# Side-chain substitutions in a minibinder against a PepSY-like protein

A methionine on a loop of the target stood out at this site, lying against the binder's hydrophobic side chains close to strands rich in aspartate and glutamate. The target was a putative beta-lactamase-inhibitor-like PepSY-like domain-containing protein from Muribaculaceae, and the binder was a two-helix minibinder of 63 residues. All structures and binding effects described here were computed by a prediction model, and none was measured in a laboratory.

Target sequence: MKKFLTLFVIGIVAAMTWSCSDDDDKDRPLDYESLPAVSKAFVETYFPGDKPVKVTREGSNSRTEYDVTLASGFSVEFDAEGEWTDVDGPMNIAITNDGFIPQPIRDYVAANYTDAGINEISRDRRGYEVELTNQIELQFDQNGNFVRVDN

Starting binder: QQLTDEQLKRRYQRMLARYQRAYAAAEAKGSSEDEVHDYRRRAKRHLRKLRRFLALLKKRQQQ

Structure prediction before any mutation:
Amino acid sequence: MKKFLTLFVIGIVAAMTWSCSDDDDKDRPLDYESLPAVSKAFVETYFPGDKPVKVTREGSNSRTEYDVTLASGFSVEFDAEGEWTDVDGPMNIAITNDGFIPQPIRDYVAANYTDAGINEISRDRRGYEVELTNQIELQFDQNGNFVRVDN
Amino acid sequence: QQLTDEQLKRRYQRMLARYQRAYAAAEAKGSSEDEVHDYRRRAKRHLRKLRRFLALLKKRQQQ
Repeated sequence: MKKFLTLFVIGIVAAMTWSCSDDDDKDRPLDYESLPAVSKAFVETYFPGDKPVKVTREGSNSRTEYDVTLASGFSVEFDAEGEWTDVDGPMNIAITNDGFIPQPIRDYVAANYTDAGINEISRDRRGYEVELTNQIELQFDQNGNFVRVDN
Repeated sequence: QQLTDEQLKRRYQRMLARYQRAYAAAEAKGSSEDEVHDYRRRAKRHLRKLRRFLALLKKRQQQ
């Protein structure tokens, strides 16, 4: 058991170290109070009482990204305008305050995955990517309509 | 709740595959500057998740 996990950890670290050597975008520490007002409002609305433990900024101008890690282990990413782009929970933990998630997505998961919750949701111009607590990954379009299961 | 060794292996393989697909999409020819940015952001997200998973595994090994 320990030997198996050790071999996986060594292999993963080696692969990640090689890939990271080509990345010139670096996280910069940021005070929570320096986040966009809309980002702070999002955290306080959907994660009330959860304390920020790490805040970073990377990129510049229209490519700016903010990342907040909360004491609960949830993390939230924001774009340059301060709008959420990713909400990521601890392993196997569902998002409970889910009012920011489009209703069609919530309905689809509730109807088709009754034994799972949403562990992570991200969005971009192409739509939404959802990971469930059972590790199933789903794709939705910009309107929240189901597209496919990713495996 | 604790994952079994088989569940950990499947999660590792899935996380690695998601990173590799996003990385490959970011490198694909013909992508617009905005598309490349979106795929790079996806790749960074999957890599961040993989790093967090490794940290969890390392912590469990020390117990």

That methionine, target M91, contacted binder L3, R11, F53 and L56. Arginines and lysines along the binder's second helix faced the acidic strands, while other binder residues met the target's hydrophobic N-terminal segment. Each variant was made from the incumbent, the best design so far, and replaced it only when predicted to bind better.

## F53D

F53, in the binder's second helix, rested against target M91 before its replacement by aspartate. With F53D present, the binder's hold on the target was predicted to loosen, and the starting design stayed in place.

The variant could not be positioned on the target with confidence, so its contacts were unknown. A short, charged side chain was probably a poor substitute for an aromatic ring against methionine.

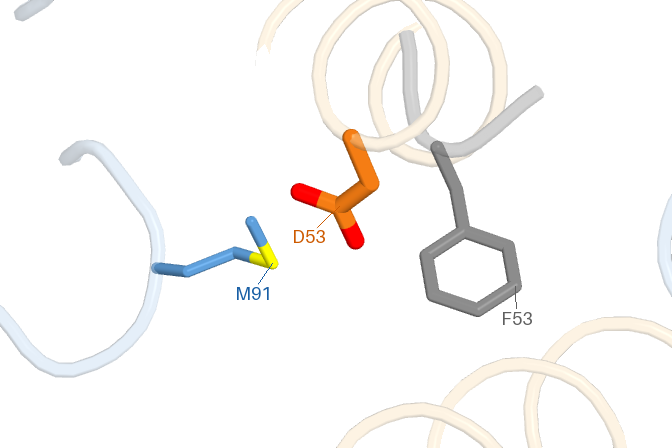
Binder substitution F53D beside target M91, with the old side chain in gray, the new one in orange and the target residue in blue. Throughout, dashed lines are the polar contacts of just the one model drawn; some don't hold up in repeat predictions, and the text doesn't count them.

## R51K

Binder R51, in the second helix, only grazed target M16. The prediction for R51K was no change in binding.

The lysine found no stable partner, and binder K44 lost its salt bridge to target D25. Keeping the positive charge at a marginal contact presumably disturbed little.

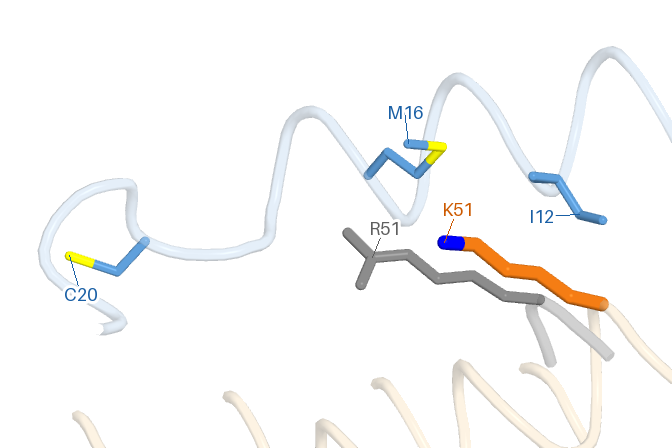
Binder substitution R51K with target I12, M16 and C20.

## H37D

Binder H37 lay against target R63 from the early part of the second helix. Swapping in aspartate was predicted to leave an equally good binder.

D37 formed a salt bridge with target R63. Exposed ion pairs compete with water, which may explain why this one offered no advantage over histidine packing.

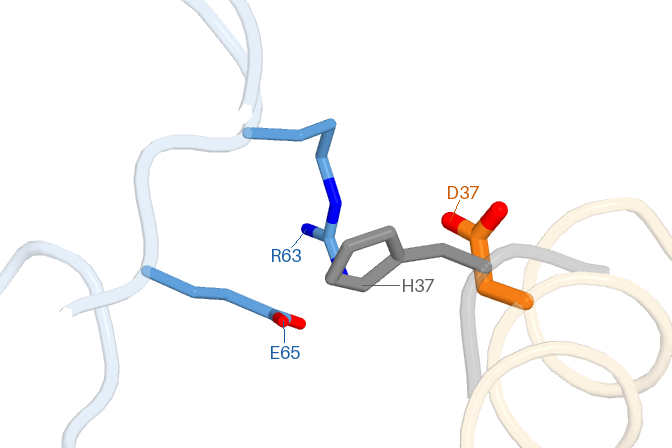
Binder substitution H37D with target R63 and E65.

## D34E

Near the start of the second helix, binder D34 formed salt bridges with target R63 and R125. After it was lengthened to glutamate, modelled target engagement was comparable to the incumbent's.

E34 held no persistent contact, while binder K49 gained packing against target D88. The original ion pairs apparently contributed little, or their loss was offset.

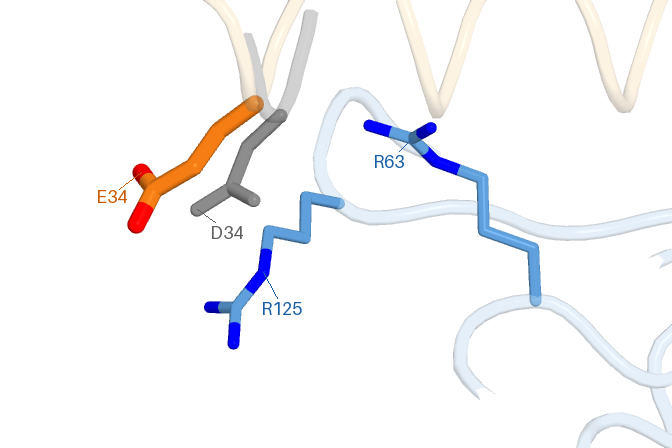
Binder substitution D34E with target R63 and R125.

## L54Y

Binder L54, in the second helix, touched I12 in the target's hydrophobic helix. In the model, L54Y appeared to leave the binder no better or worse at binding.

The tyrosine reached target V9 as well as I12. Binder Y12 and Y19 gained contacts along the same segment, but binder D34 parted from target R125. The larger ring seemed to fit without net benefit.

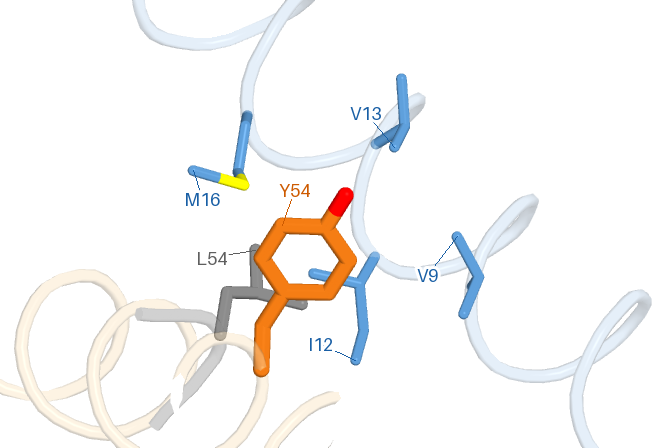
Binder substitution L54Y with target V9, I12, V13 and M16.

## Q61L

Binder Q61, near the end of the second helix, leaned on target L5. The binder bearing Q61L was expected to stick to the target as well as the incumbent.

Leucine contacted target L5, T6 and V9, and the bridge from binder K44 to target D25 disappeared. As with L54Y, broader packing on this segment appeared to add little.

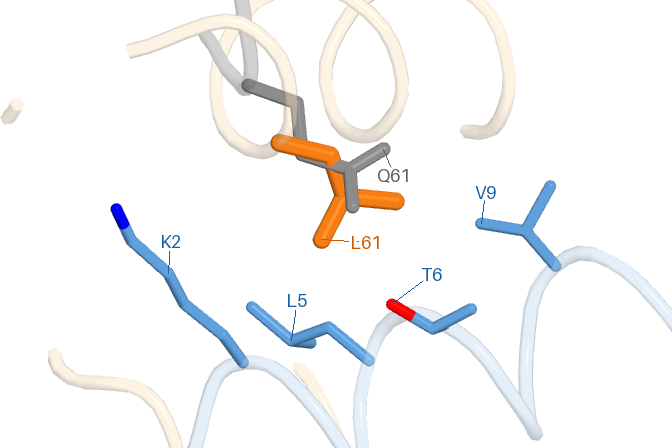
Binder substitution Q61L with target K2, L5, T6 and V9, the old binder overlaid on the new pose.

## E33D

Binder E33, early in the second helix, made only glancing contact with target R63. With aspartate in its place, the binder's grip was predicted to hold.

D33 remained at the fringe of target R63. Binder K9, L54 and Q61 lost their packing on target F4, I12 and L5, respectively, suggesting that those contacts were dispensable.

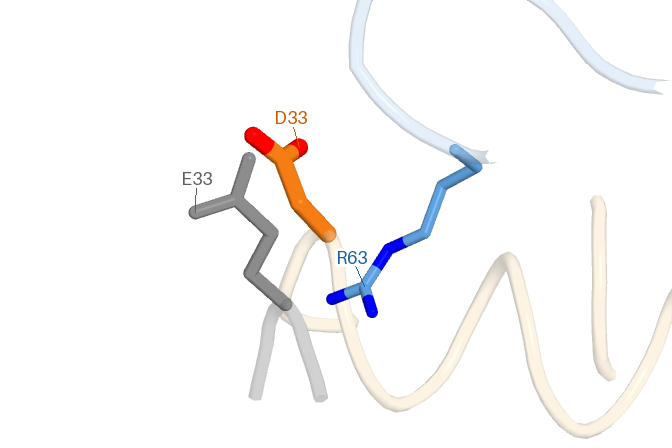
Binder substitution E33D with target R63.

## K49N

From the middle of the second helix, binder K49 formed salt bridges with target E120 and E131. For K49N, the computed result was unchanged binding.

Asparagine hydrogen-bonded to target E120. Binder H46 gained a hydrogen bond to target E129, and binder K44 exchanged target D25 for E65. These adjustments may have compensated for the missing charge.

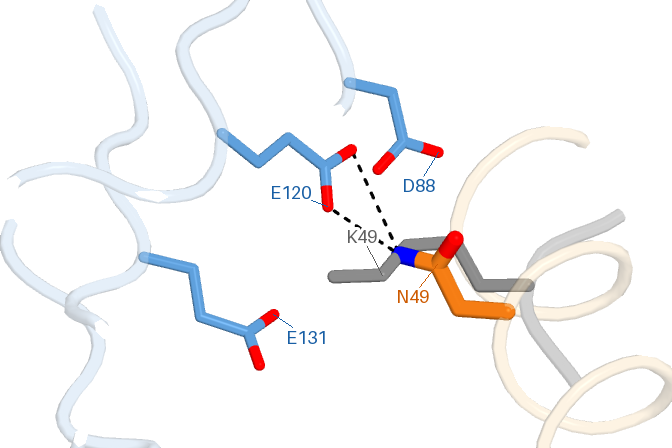
Binder substitution K49N with target D88, E120 and E131.

## L3Y

L3, in the binder's N-terminal loop, sat against target M91. Introducing tyrosine left a binder of about equal predicted strength.

Y3 kept that contact and added a hydrogen bond to target N92. Losses elsewhere, including the bond from binder R18 to the backbone of target Q135, possibly cancelled any gain.

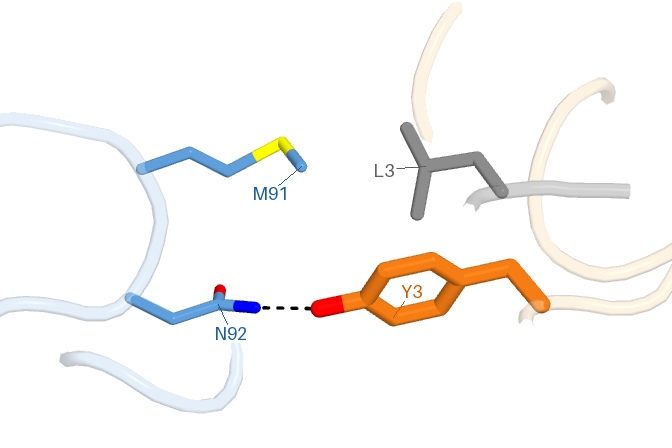
Binder substitution L3Y with target M91 and N92.

## K44G

Binder K44, in the second helix, paired with target D25 and E58. With its side chain removed by K44G, predicted engagement remained comparable to that of the incumbent, which was still the starting design.

Glycine made no lasting contact. Binder H37 gained a hydrogen bond to target E65, and binder R45 lost packing against target D86. The lysine seemed nonessential, perhaps because nearby arginines supplied ample positive charge.

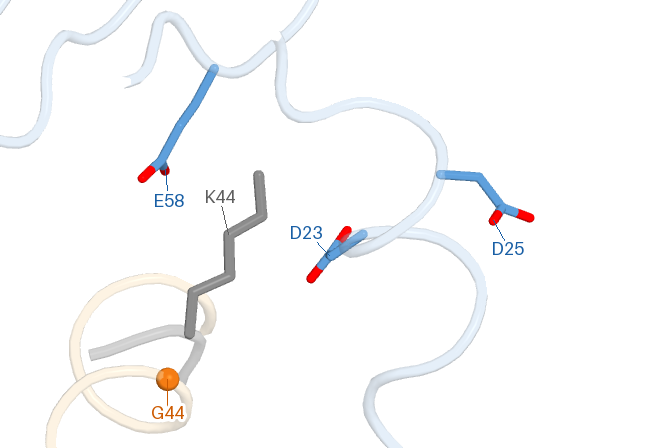
Binder substitution K44G with target D23, D25 and E58.

## H46K

Binder H46, midway along the second helix, scarcely reached E129 and E137 on the target's strands. In the model, H46K appeared to make the design far better at binding, and this variant became the incumbent.

K46 formed salt bridges with these glutamates. Lysine is longer than histidine and more reliably charged at neutral pH, which probably suited this acidic patch. The pose also shifted: binder L8 and R11 gained contacts with target Q135, and binder Y12 left target F8 and hydrogen-bonded to target E131. Some of the benefit may have come from that repositioning.

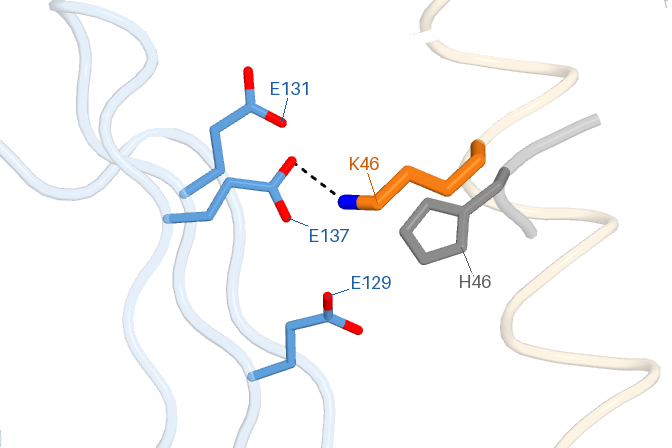
Binder substitution H46K with target E129, E131 and E137.

## E6D

E6, in the binder's first helix, had no regular partner on the target. The binder bearing E6D was predicted to stick as well as the H46K incumbent.

D6 likewise stayed free of the target, which probably explained the tolerance. Elsewhere, binder R52 gained a hydrogen bond to target S75, and binder K49 lost its bridge to target E131.

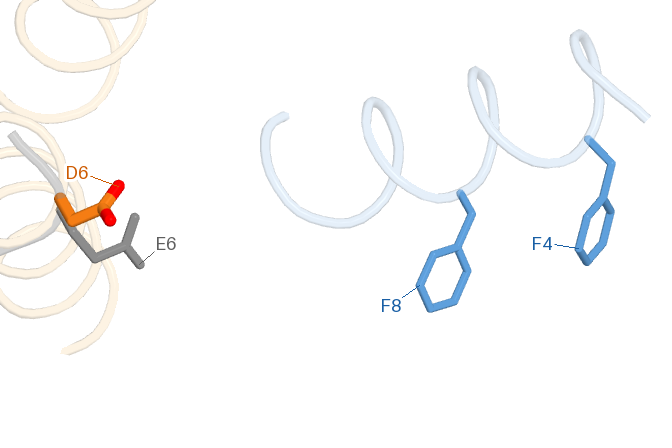
Binder substitution E6D with target F4 and F8.

## R11N

In the incumbent's first helix, R11 hydrogen-bonded to the backbone of target Q135. Once asparagine replaced it, the binder's computed hold loosened, so arginine was retained.

N11 still hydrogen-bonded to target Q135, but binder Y12 lost its contacts with target E131, and binder H37 its packing on target E65. New contacts, including a bridge from binder R18 to target E137, evidently did not compensate. Arginine's reach or charge may have helped seat the helix, although the contacts did not identify a single cause.

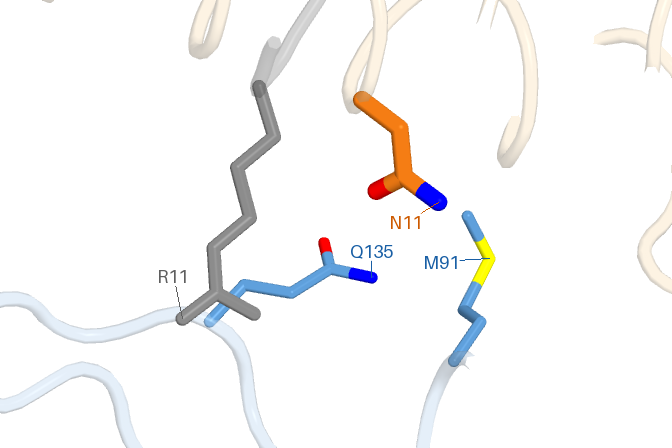
Binder substitution R11N with target M91 and Q135, the old binder overlaid on the new pose.

## A22Y

Binder A22, farther along the first helix, made no sustained contact with the target. The prediction for A22Y was a better binder, and the substitution was carried forward with H46K.

Y22 lay against target E129 and hydrogen-bonded to E129 and Q139. Its ring probably spanned a gap that alanine could not, bringing a hydroxyl to the patch already engaged by binder K46. The pose shifted again, and binder R11 traded its backbone bond to target Q135 for packing on that residue and a hydrogen bond to target N92. The bond from binder Y12 to target E131 was also lost, so it was apparently not essential.

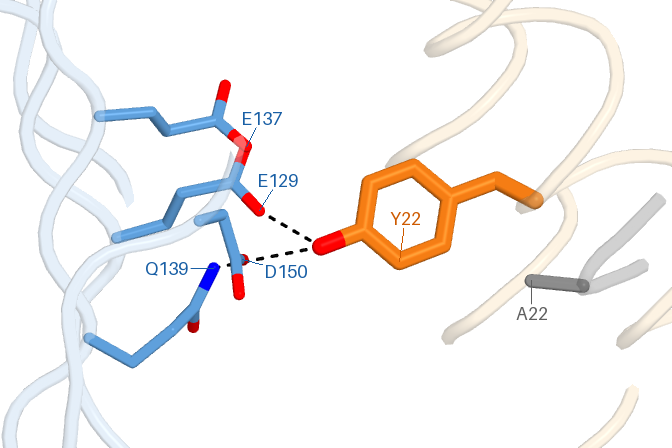
Binder substitution A22Y with target E129, E137, Q139 and D150, the old binder overlaid on the new pose.

## Q61E

In the new incumbent, Q61 of the second helix only brushed target K3, L5 and F8. The modelled effect of Q61E on target engagement was negligible.

E61 packed against target L5. Neither leucine earlier nor glutamate here differed appreciably from glutamine, suggesting little chemical preference at this position.

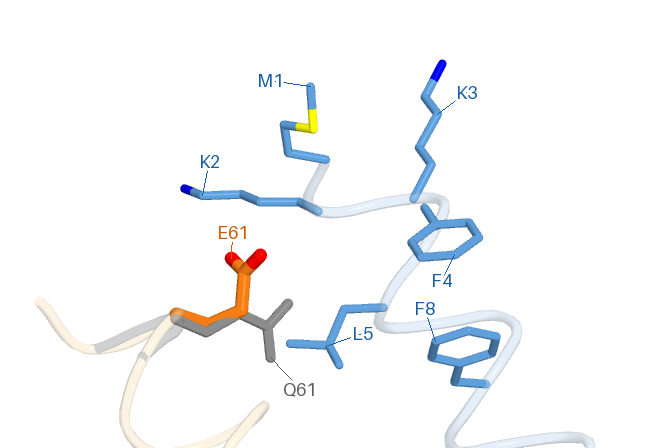
Binder substitution Q61E with target M1, K2, K3, F4, L5 and F8.

## K29A

K29, in the loop between the binder's helices, had no settled contact with the target. In the model, K29A appeared to leave binding neither better nor worse.

Alanine made no stable contact either, and the position was probably too far from the target to matter.

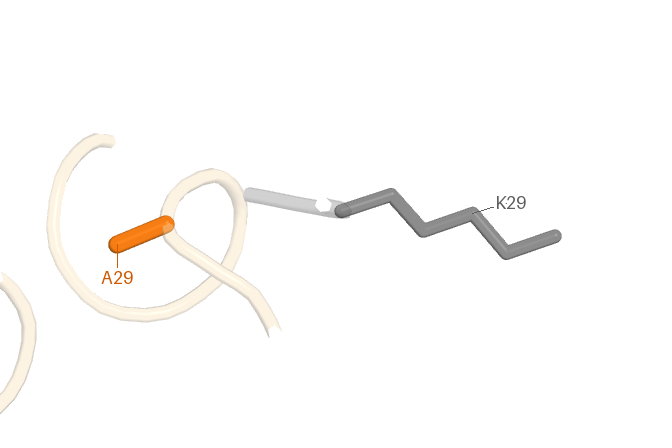
Binder substitution K29A, the old binder overlaid on the new pose, with no target residue near enough to draw.

## The design with H46K and A22Y

The best design overall carried H46K and A22Y. It was predicted to bind far better than the starting design, and its interface was modelled with confidence.

Final binder: QQLTDEQLKRRYQRMLARYQRYYAAAEAKGSSEDEVHDYRRRAKRKLRKLRRFLALLKKRQQQ

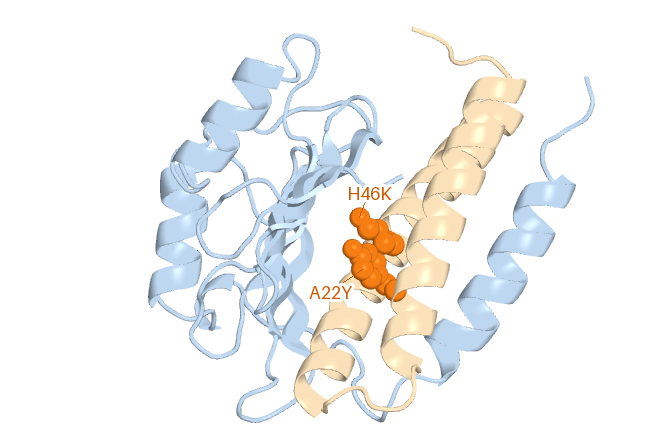
The whole final complex, with the target in pale blue, the binder in pale orange and the side chains introduced by A22Y and H46K as orange spheres.

## What the predictions favored

The predictions favored side chains that reached the acidic patch around target E129 and E137: a long, positive one at binder position 46, and an aromatic one able to hydrogen-bond at position 22. They also favored keeping arginine at binder position 11, near target N92 and Q135, and a hydrophobic ring at position 53 against target M91. Only one alternative was compared at each of these positions.

Binder R41, R42, R45, R48 and R52 formed much of the remaining salt-bridge network across the acidic strands, although none was substituted to test its importance. Binder K44 and K49 each tolerated a neutral replacement in the starting design, so the placement of positive charge seemed to matter more than its total.

The changes to avoid, by prediction, were an acid at binder position 53 and a short neutral residue at position 11. Extra packing on the target's N-terminal segment, adjustments to the acids facing target R63, and substitutions away from the interface brought no predicted gain.